# Fitting a minibinder to the helical face of Cmr5

The target is Cmr5 from Streptococcus, a protein associated with type III-B CRISPR systems. The binding site is a mostly helical surface, where small residues such as Ala45, Gly49 and Ala53 lie among the larger Met48, Tyr57 and Phe93. The binder has 71 residues and three helices.

All structures and outcomes here are computed predictions, not measurements, and real binding may differ.

Target sequence: MKKEQTMDKNRINQLLPIAVEVIEKELTEPIPNEFRGYIASFGAAITMGSLPAAVAYYSAKSKNAKEDRTKLPVMILEVLQKENTTITATTLFEYVTAFKNDNESFAIKEDVLHAAIAIKLGLNLFEIESKDEKVKEDEKNGG

Starting binder: SRYAEYADSPEGRAVAERLFHEHLQEQLAARPGLSPEERIELAARLAREPFRDLGIDPDNPSPEFRAAFDQ

Backbone model:
Amino acid sequence: MKKEQTMDKNRINQLLPIAVEVIEKELTEPIPNEFRGYIASFGAAITMGSLPAAVAYYSAKSKNAKEDRTKLPVMILEVLQKENTTITATTLFEYVTAFKNDNESFAIKEDVLHAAIAIKLGLNLFEIESKDEKVKEDEKNGG
Amino acid sequence: SRYAEYADSPEGRAVAERLFHEHLQEQLAARPGLSPEERIELAARLAREPFRDLGIDPDNPSPEFRAAFDQ
Repeated sequence: MKKEQTMDKNRINQLLPIAVEVIEKELTEPIPNEFRGYIASFGAAITMGSLPAAVAYYSAKSKNAKEDRTKLPVMILEVLQKENTTITATTLFEYVTAFKNDNESFAIKEDVLHAAIAIKLGLNLFEIESKDEKVKEDEKNGG
Repeated sequence: SRYAEYADSPEGRAVAERLFHEHLQEQLAARPGLSPEERIELAARLAREPFRDLGIDPDNPSPEFRAAFDQ
């Protein structure tokens, strides 16, 4: 059974305050700009490739990643669990590999993509570190 | 090049996803003693093949992929 993924604006709006809470918990301002890239690459890896492959890849430590991108699947699961307290998986990898059929696979992928978009939008409410900004070192030291 | 023939359409990529999931489940079932962390590491190693075959570089974000989430 084949289905196309679609984004539900109402769900994203409901997830946004949850995503902000989760970002506050897991990341420290100024947030490395790399996380915007990680979210974009993660979403692309899911939609152009494979959900379980993308989740596994981002859940493993990377030798080449400048920042700890495993925070992304952690935050995604936390958002989903705050939205739906019946989700008992301990890792996003467990969550996305537990499905038994195409309908469950579709629902899980929809969950992950909506949470990722909510996190992406939530980051707009935080101070993000810029590569071109020399002054951010002074801002970090302004205490 | 297990997944390369599926790279050119959304329907093909869905098949590749199903094939990868099945392959992963087989590999995990063959190794029931793996810890959760070891399962993730195995899956991440296996994931290199579909990414390569489908032409996706999960380490290098591009503006095109980033825009996929804008609505």

Each candidate mutates the best design so far, initially the starting binder, and is compared with it. Mutations always refer to the binder.

## The first helix and its neighbours

What does Glu17Thr + Arg39Glu + Arg48Asn do? Glu17 lies against the target's Ser50 and Pro52, hydrogen-bonds to its Leu51 backbone and forms a salt bridge with its Lys109. Arg39 grazes the target's Phe93, while Arg48 makes no lasting contact.

Result: The candidate ranks far worse, with no reliable placement on the target. Losing Glu17's polar contacts may contribute.

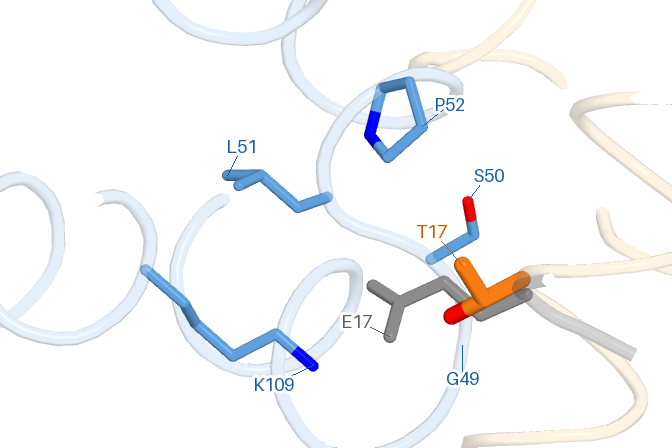
Glu17Thr overlaid on the earlier pose near Ser50, Pro52 and Lys109, with the old side chain gray, the new one orange and target residues blue. These views use one predicted model apiece and draw its polar contacts as dashes; the text goes by what most predictions agree on, which may be fewer bonds.

How does Ile40Leu + Leu54Val + Phe69Leu fare? Ile40 rests on the target's Ser59, Ala60 and Phe93, Leu54 on its Gly49, and Phe69 on its Ala40, Gly43, Leu113 and Ile117.

Result: It ranks far worse, and its position is uncertain. The swaps all stay hydrophobic, so shape and size probably matter.

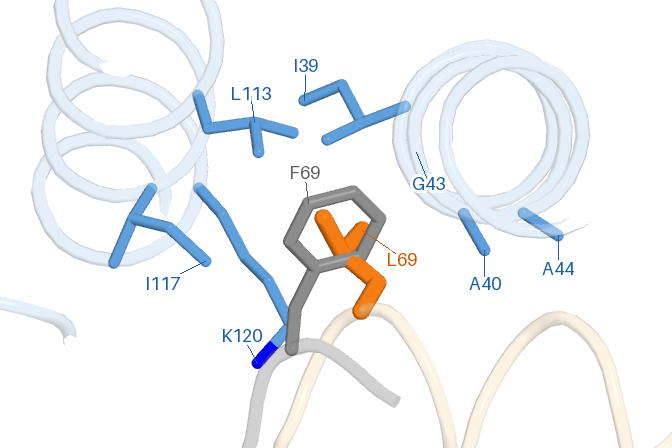
Phe69Leu near the target's Ala40, Gly43, Leu113 and Ile117.

What about Glu17Met + Arg39Leu + Arg66Met? Glu17 holds the salt bridge to the target's Lys109, while the arginines only brush its Phe93 and Ala40, respectively.

Result: No dependable complex emerges, and the ranking is far worse. Removing these charges could disturb the binder itself as well as the interface.

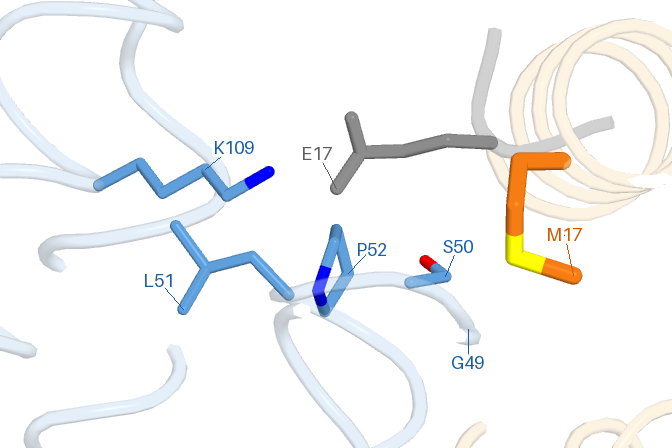
Glu17Met beside the target's Ser50, Pro52 and Lys109.

What happens with Glu17Ser + His21Asn + Arg66Glu? Glu17 covers the target's Ser50 and Pro52, His21 meets its Thr97 and Phe99, and Arg66 skims its Ala40.

Result: This one ranks worse. Glu66 settles against the target's Ala40, but Ser17 and Asn21 hardly reach their partners, probably being too short. The binder's Arg13 also loses its hydrogen bond and sits near the like-charged target Lys109.

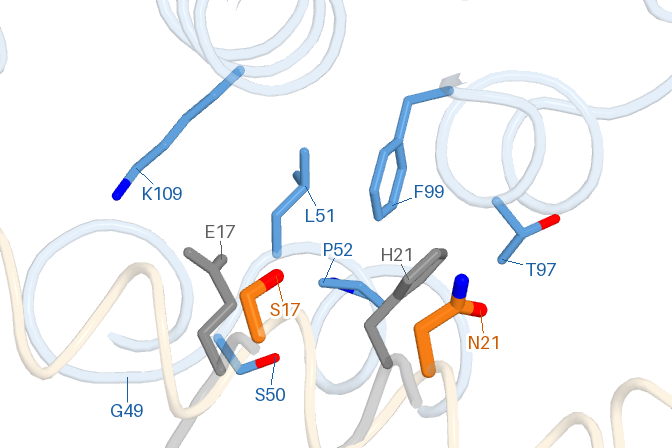
Glu17Ser and His21Asn with the target's Ser50, Pro52, Thr97 and Phe99.

## Around the target's Phe93 and Met48

How does the interface take Ile40Leu + Arg66His + Gln71Arg? Ile40 spans the target's Ser59, Ala60 and Phe93, Arg66 brushes its Ala40, and Gln71 has no regular partner.

Result: The design ranks far worse. Leu40 misses the target's Ala60, while His66 and Arg71 add nothing. Elsewhere, the binder's His21 and Asp59 lose some packing. Leucine's different branching may shift the fit, though these modest changes hardly explain the drop.

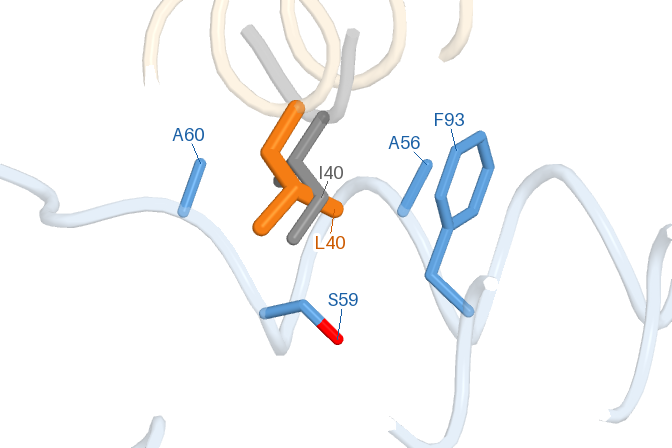
Ile40Leu beside the target's Ser59, Ala60 and Phe93.

What follows from Leu24Lys + Arg39Glu + Pro61Gly? Leu24 leans on the target's Phe93, which Arg39 only grazes, and Pro61 sits against its Ser41.

Result: Far worse is the ranking, with no convincing docking. Lysine may put a charge in a greasy contact, and glycine may loosen the loop.

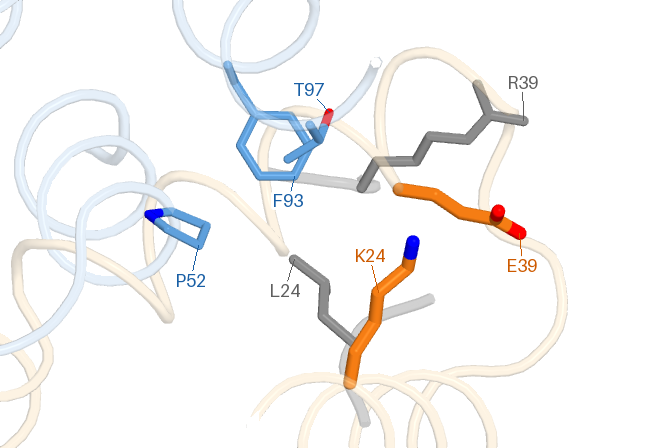
Leu24Lys and Arg39Glu overlaid on the earlier pose near the target's Pro52, Phe93 and Thr97.

Where does Arg13Phe + Arg39Ile + Pro50Ile lead? Arg13 lies along the target's Met48 and hydrogen-bonds to its backbone. Arg39 and Pro50 lightly touch the target's Phe93 and Ala53, respectively.

Result: It ranks far worse. Phe13 keeps the packing but not the hydrogen bond, Ile39 makes no lasting contact, and Ile50 remains marginal. The binder's His21 also leaves the target's Phe99. The contacts give no clear cause for so large a fall.

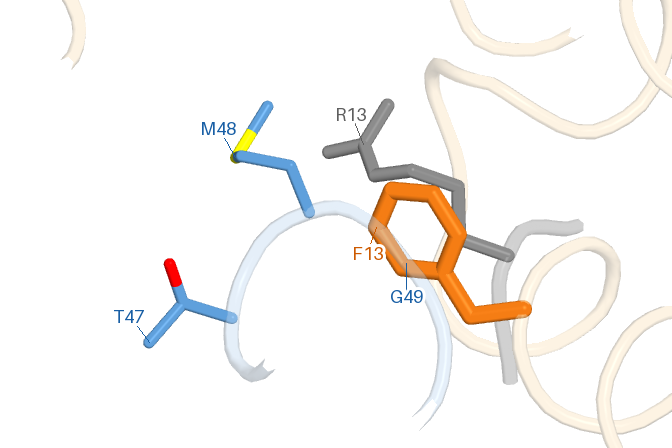
Arg13Phe next to the target's Thr47, Met48 and Gly49.

## The patch around the target's Pro52

What does Glu11Asp + Glu17Phe + His21Tyr bring? Glu11 just reaches the target's Lys2, Glu17 bridges to its Lys109 beside Ser50, and His21 rests on its Thr97 and Phe99.

Result: The candidate ranks far better and becomes the best design so far. Phe17 covers the target's Gly49, Ser50 and Ala53. Tyr21 meets the target's Pro52 and Thr97 and hydrogen-bonds to the Thr97 backbone, while Asp11 has no steady partner. Broad rings plausibly suit this surface of small residues, even without the salt bridge, though neither is tested alone.

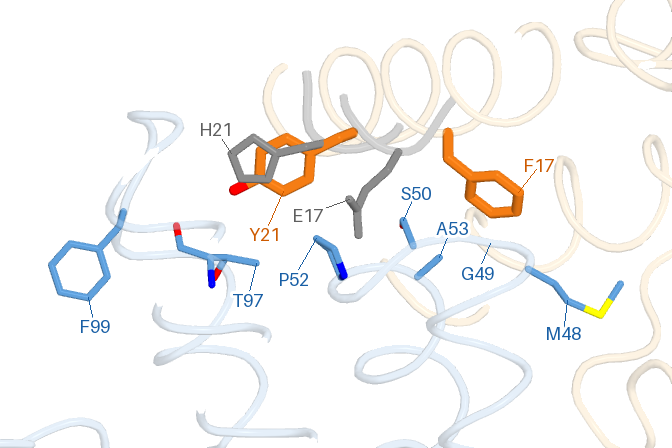
Glu17Phe and His21Tyr with the target's Gly49, Ser50, Pro52, Ala53 and Thr97.

How does Tyr21Arg + Pro61Val + Ser62Pro compare? Tyr21 engages the target's Pro52 and Thr97, Pro61 its Ser41, Ala44 and Ala45, and Ser62 its Met48.

Result: The ranking is far worse. Arg21 and Pro62 come away from the target, and Val61 shifts to its Ala44 and Met48. Flexible, charged arginine seems a poor substitute for the ring, and moving the proline may reshape the loop.

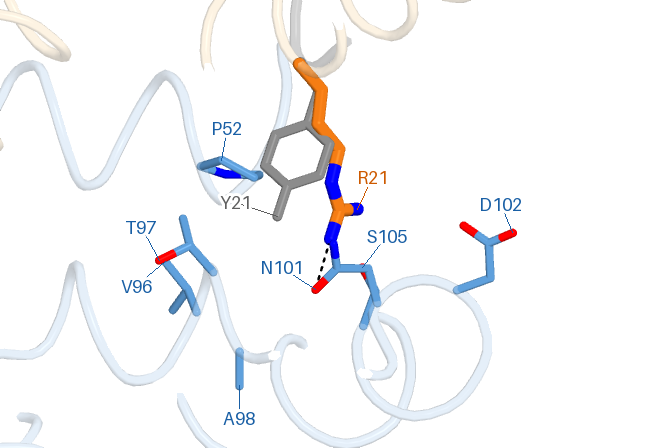
Tyr21Arg near the target's Pro52 and Thr97.

## The loop and the third helix

What comes of Phe17Asp + Ile56Phe + Phe69Leu? Phe17 covers the target's Gly49, Ser50 and Ala53, Ile56 touches its Met48, and Phe69 meets its Ile39, Ala40, Gly43 and Ile117.

Result: This combination ranks far worse. Asp17 hydrogen-bonds to the target's Ser50 but leaves Gly49 and Ala53. Phe56 moves to the target's Ala44 and Ala45, and Leu69 loses its Ala40 contact. The new hydrogen bond apparently cannot repay the lost coverage.

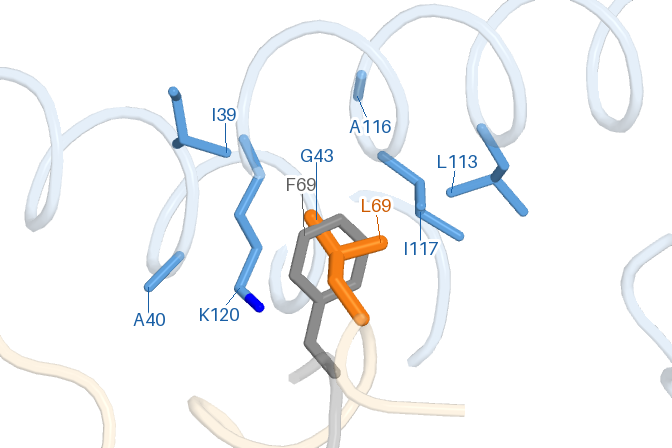
Phe69Leu among the target's Ile39, Ala40, Gly43 and Ile117.

And Arg39Leu + Ile56Tyr + Phe65Ile? Arg39 skims the target's Phe93, Ile56 meets its Met48, and Phe65 spreads over its Ala44, Thr47 and Met48.

Result: It ranks far worse. Leu39 now presses on the target's Phe93 and Tyr56 adds its Ala45, but Ile65 only brushes Met48. The binder's Tyr21 and Pro58 lose hydrogen bonds, suggesting that redistributing bulk here unsettles the wider interface.

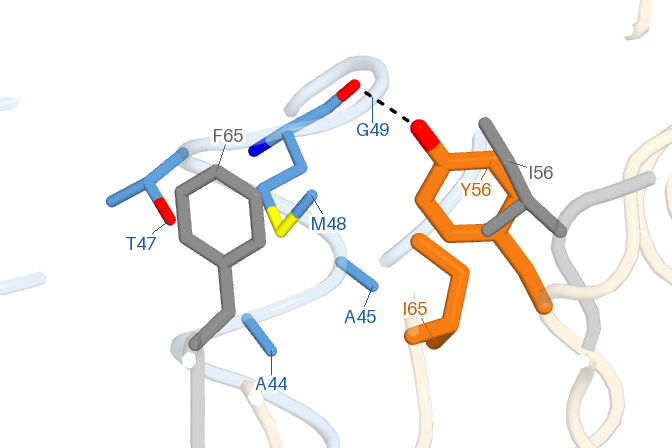
Ile56Tyr and Phe65Ile around the target's Ala44, Ala45, Thr47 and Met48.

What is the effect of Phe20Leu + Ala43Pro + Arg66Glu? Phe20 rests on the target's Ala53, Ala43 on its Phe93, and Arg66 now hydrogen-bonds to its Ser41.

Result: The binder finds no trustworthy position and ranks far worse. Proline inside the second helix is one suspect, since it interrupts helical hydrogen bonding.

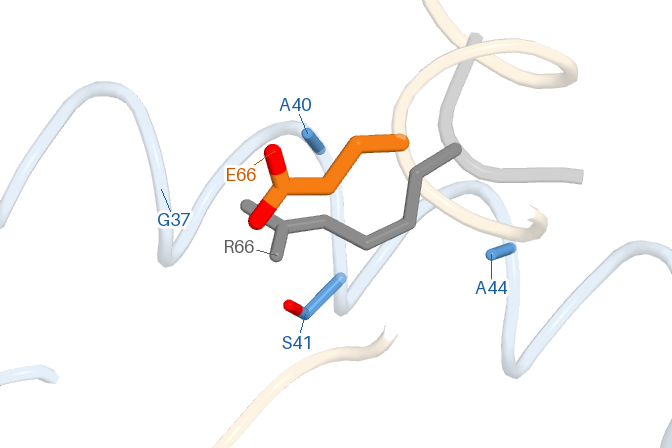
Arg66Glu near the target's Ala40, Ser41 and Ala44.

## The alanine-rich centre and its flanks

How does Arg13Glu + Phe51Tyr + Asp70Thr turn out? Arg13 now only grazes the target's Met48, Phe51 lies on its Ala45 and Ala53, and Asp70 rests against its Lys120.

Result: It ranks better and takes over as the best design so far. Tyr51 hydrogen-bonds to the backbone of the target's Ala45 and Ala54 while covering Gly49 and Ala53. Glu13 stays peripheral, and Thr70 makes a backbone hydrogen bond with the target's Lys120. Small target side chains probably leave backbone accessible to tyrosine's hydroxyl, though the other mutations may share the credit.

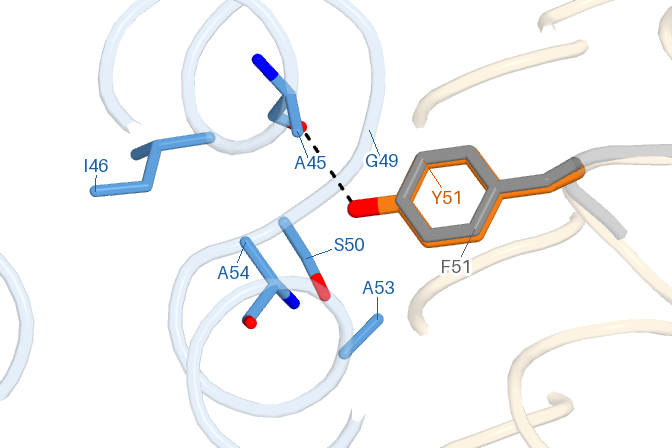
Phe51Tyr among the target's Ala45, Gly49, Ala53 and Ala54.

What does Tyr51Ile + Pro58Tyr + Asp59Leu do? Tyr51 bonds to the backbone of the target's Ala45 and Ala54. Pro58 and Asp59 both lie against the target's Tyr57. Pro58 also makes a backbone hydrogen bond with the target's Tyr58, while Asp59 bonds to its Ser41 and Tyr57 and pairs with its Arg69.

Result: The candidate ranks far worse, without a credible bound arrangement. Stripping out the hydroxyl and carboxylate likely dismantles this polar network.

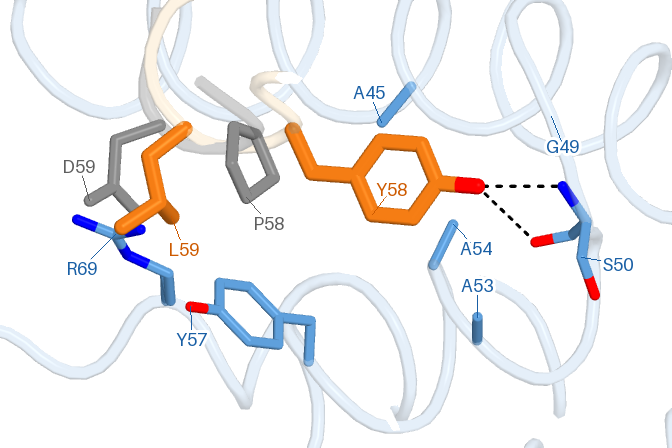
Pro58Tyr and Asp59Leu near the target's Tyr57 and Arg69.

How about Tyr21Arg + Ile56Val + Phe69Leu? Tyr21 contacts the target's Pro52, Thr97 and Phe99, Ile56 its Met48, and Phe69 its Gly43, Leu113 and Ile117.

Result: The design ranks far worse. Val56 keeps its contact, but Arg21 merely skims the target's Phe99, and Leu69 sits on its Ala40 and Gly43, short of Leu113 and Ile117. Losing rings on both flanks is a plausible cause.

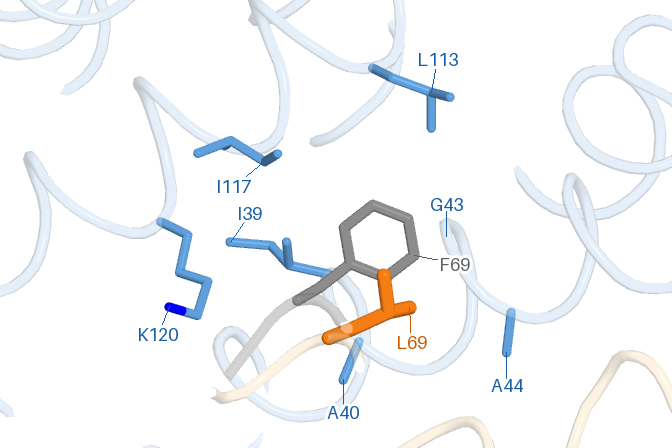
Phe69Leu with the target's Ala40, Gly43, Leu113 and Ile117.

What happens under Glu13Ser + Ile40Lys + Arg66Leu? Glu13 brushes the target's Met48, Ile40 nestles among its Ser59, Ala60, Thr91 and Phe93, and Arg66 lies on its Ala40 and bonds to its Ser41.

Result: Placement becomes unreliable and the ranking far worse. Lysine probably suits that uncharged patch badly, and leucine's side chain cannot replace arginine's hydrogen bond.

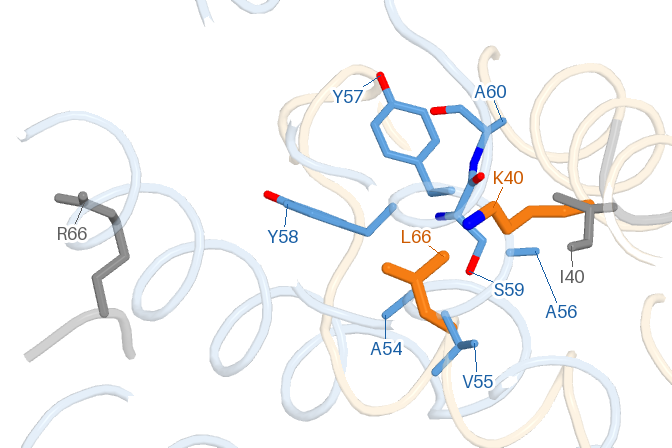
Ile40Lys and Arg66Leu overlaid on the earlier pose, with the target's Tyr57, Ser59 and Ala60.

How does Tyr21Gln + Tyr51Phe + Ile56Arg fare? Tyr21 bonds to the target's Thr97 backbone, Tyr51 to its Ala45 and Ala54 backbone, and Ile56 leans on its Met48.

Result: It ranks far worse, with no well-defined complex. Earlier designs dock with Phe51, so losing Tyr21's ring or placing a charge beside the target's Met48 seems a likelier cause.

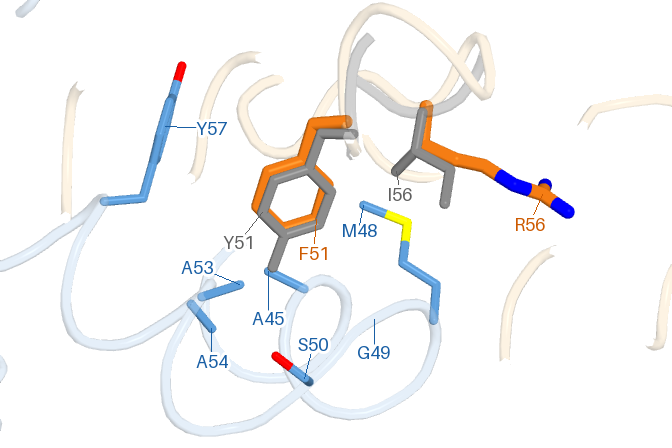
Tyr51Phe and Ile56Arg around the target's Ala45, Met48, Ala53 and Ala54.

What does Gln25Asp + Arg39His + Tyr51Asp yield? Gln25 and Arg39 lightly touch the target's Thr97 and Phe93, respectively, while Tyr51 covers its Gly49 and Ala53 and bonds to nearby backbone.

Result: The outcome is a far worse ranking and an uncertain position. Aspartate is probably too short to replace the ring, and its charge would be costly to bury among alanines.

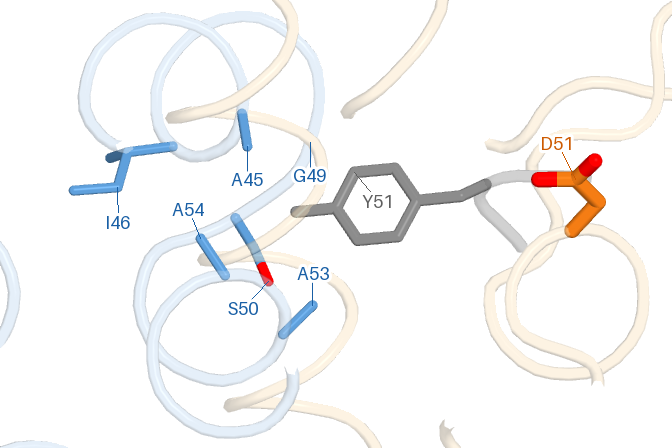
Tyr51Asp overlaid on the earlier pose among the target's Ala45, Gly49, Ala53 and Ala54.

## The whole interface

The best design overall carries Glu11Asp + Arg13Glu + Glu17Phe + His21Tyr + Phe51Tyr + Asp70Thr. It ranks far better than the start, and its interface is predicted with confidence.

Final binder: SRYAEYADSPDGEAVAFRLFYEHLQEQLAARPGLSPEERIELAARLAREPYRDLGIDPDNPSPEFRAAFTQ

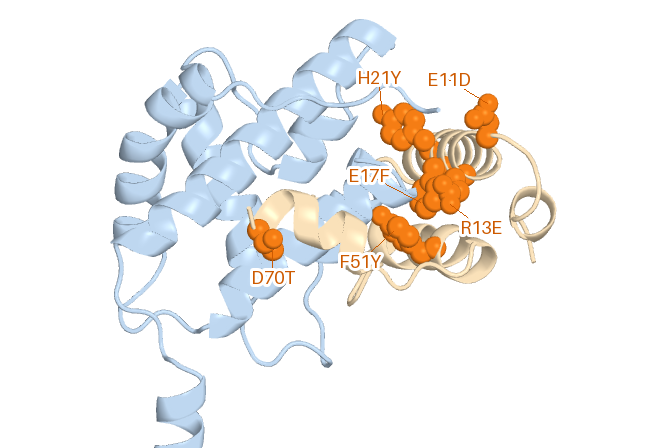
The final complex, with the target pale blue, the binder pale orange and side chains that differ from the start as orange spheres.

The predictions favor aromatic rings over this target's small residues, with hydroxyls where its backbone is within reach. On the binder, that means Phe17 over the target's Gly49, Ser50 and Ala53, Tyr21 by its Pro52 and Thr97, and Tyr51 bonding to its Ala45 and Ala54 backbone.

They also favor keeping the binder's hydrophobic supports: Leu24 and Ile40 at the target's Phe93, Ile56 and Phe65 at its Met48, and Phe69 reaching its Leu113 and Ile117. The binder's loop appears best left with Pro58, Pro61 and the acidic Asp59, which pairs with the target's Arg69.

Because mutations come in groups, each preference is an inference. The pattern argues against shrinking the rings, putting charges into hydrophobic contacts, adding proline mid-helix, or assuming that leucine can stand in for isoleucine or phenylalanine.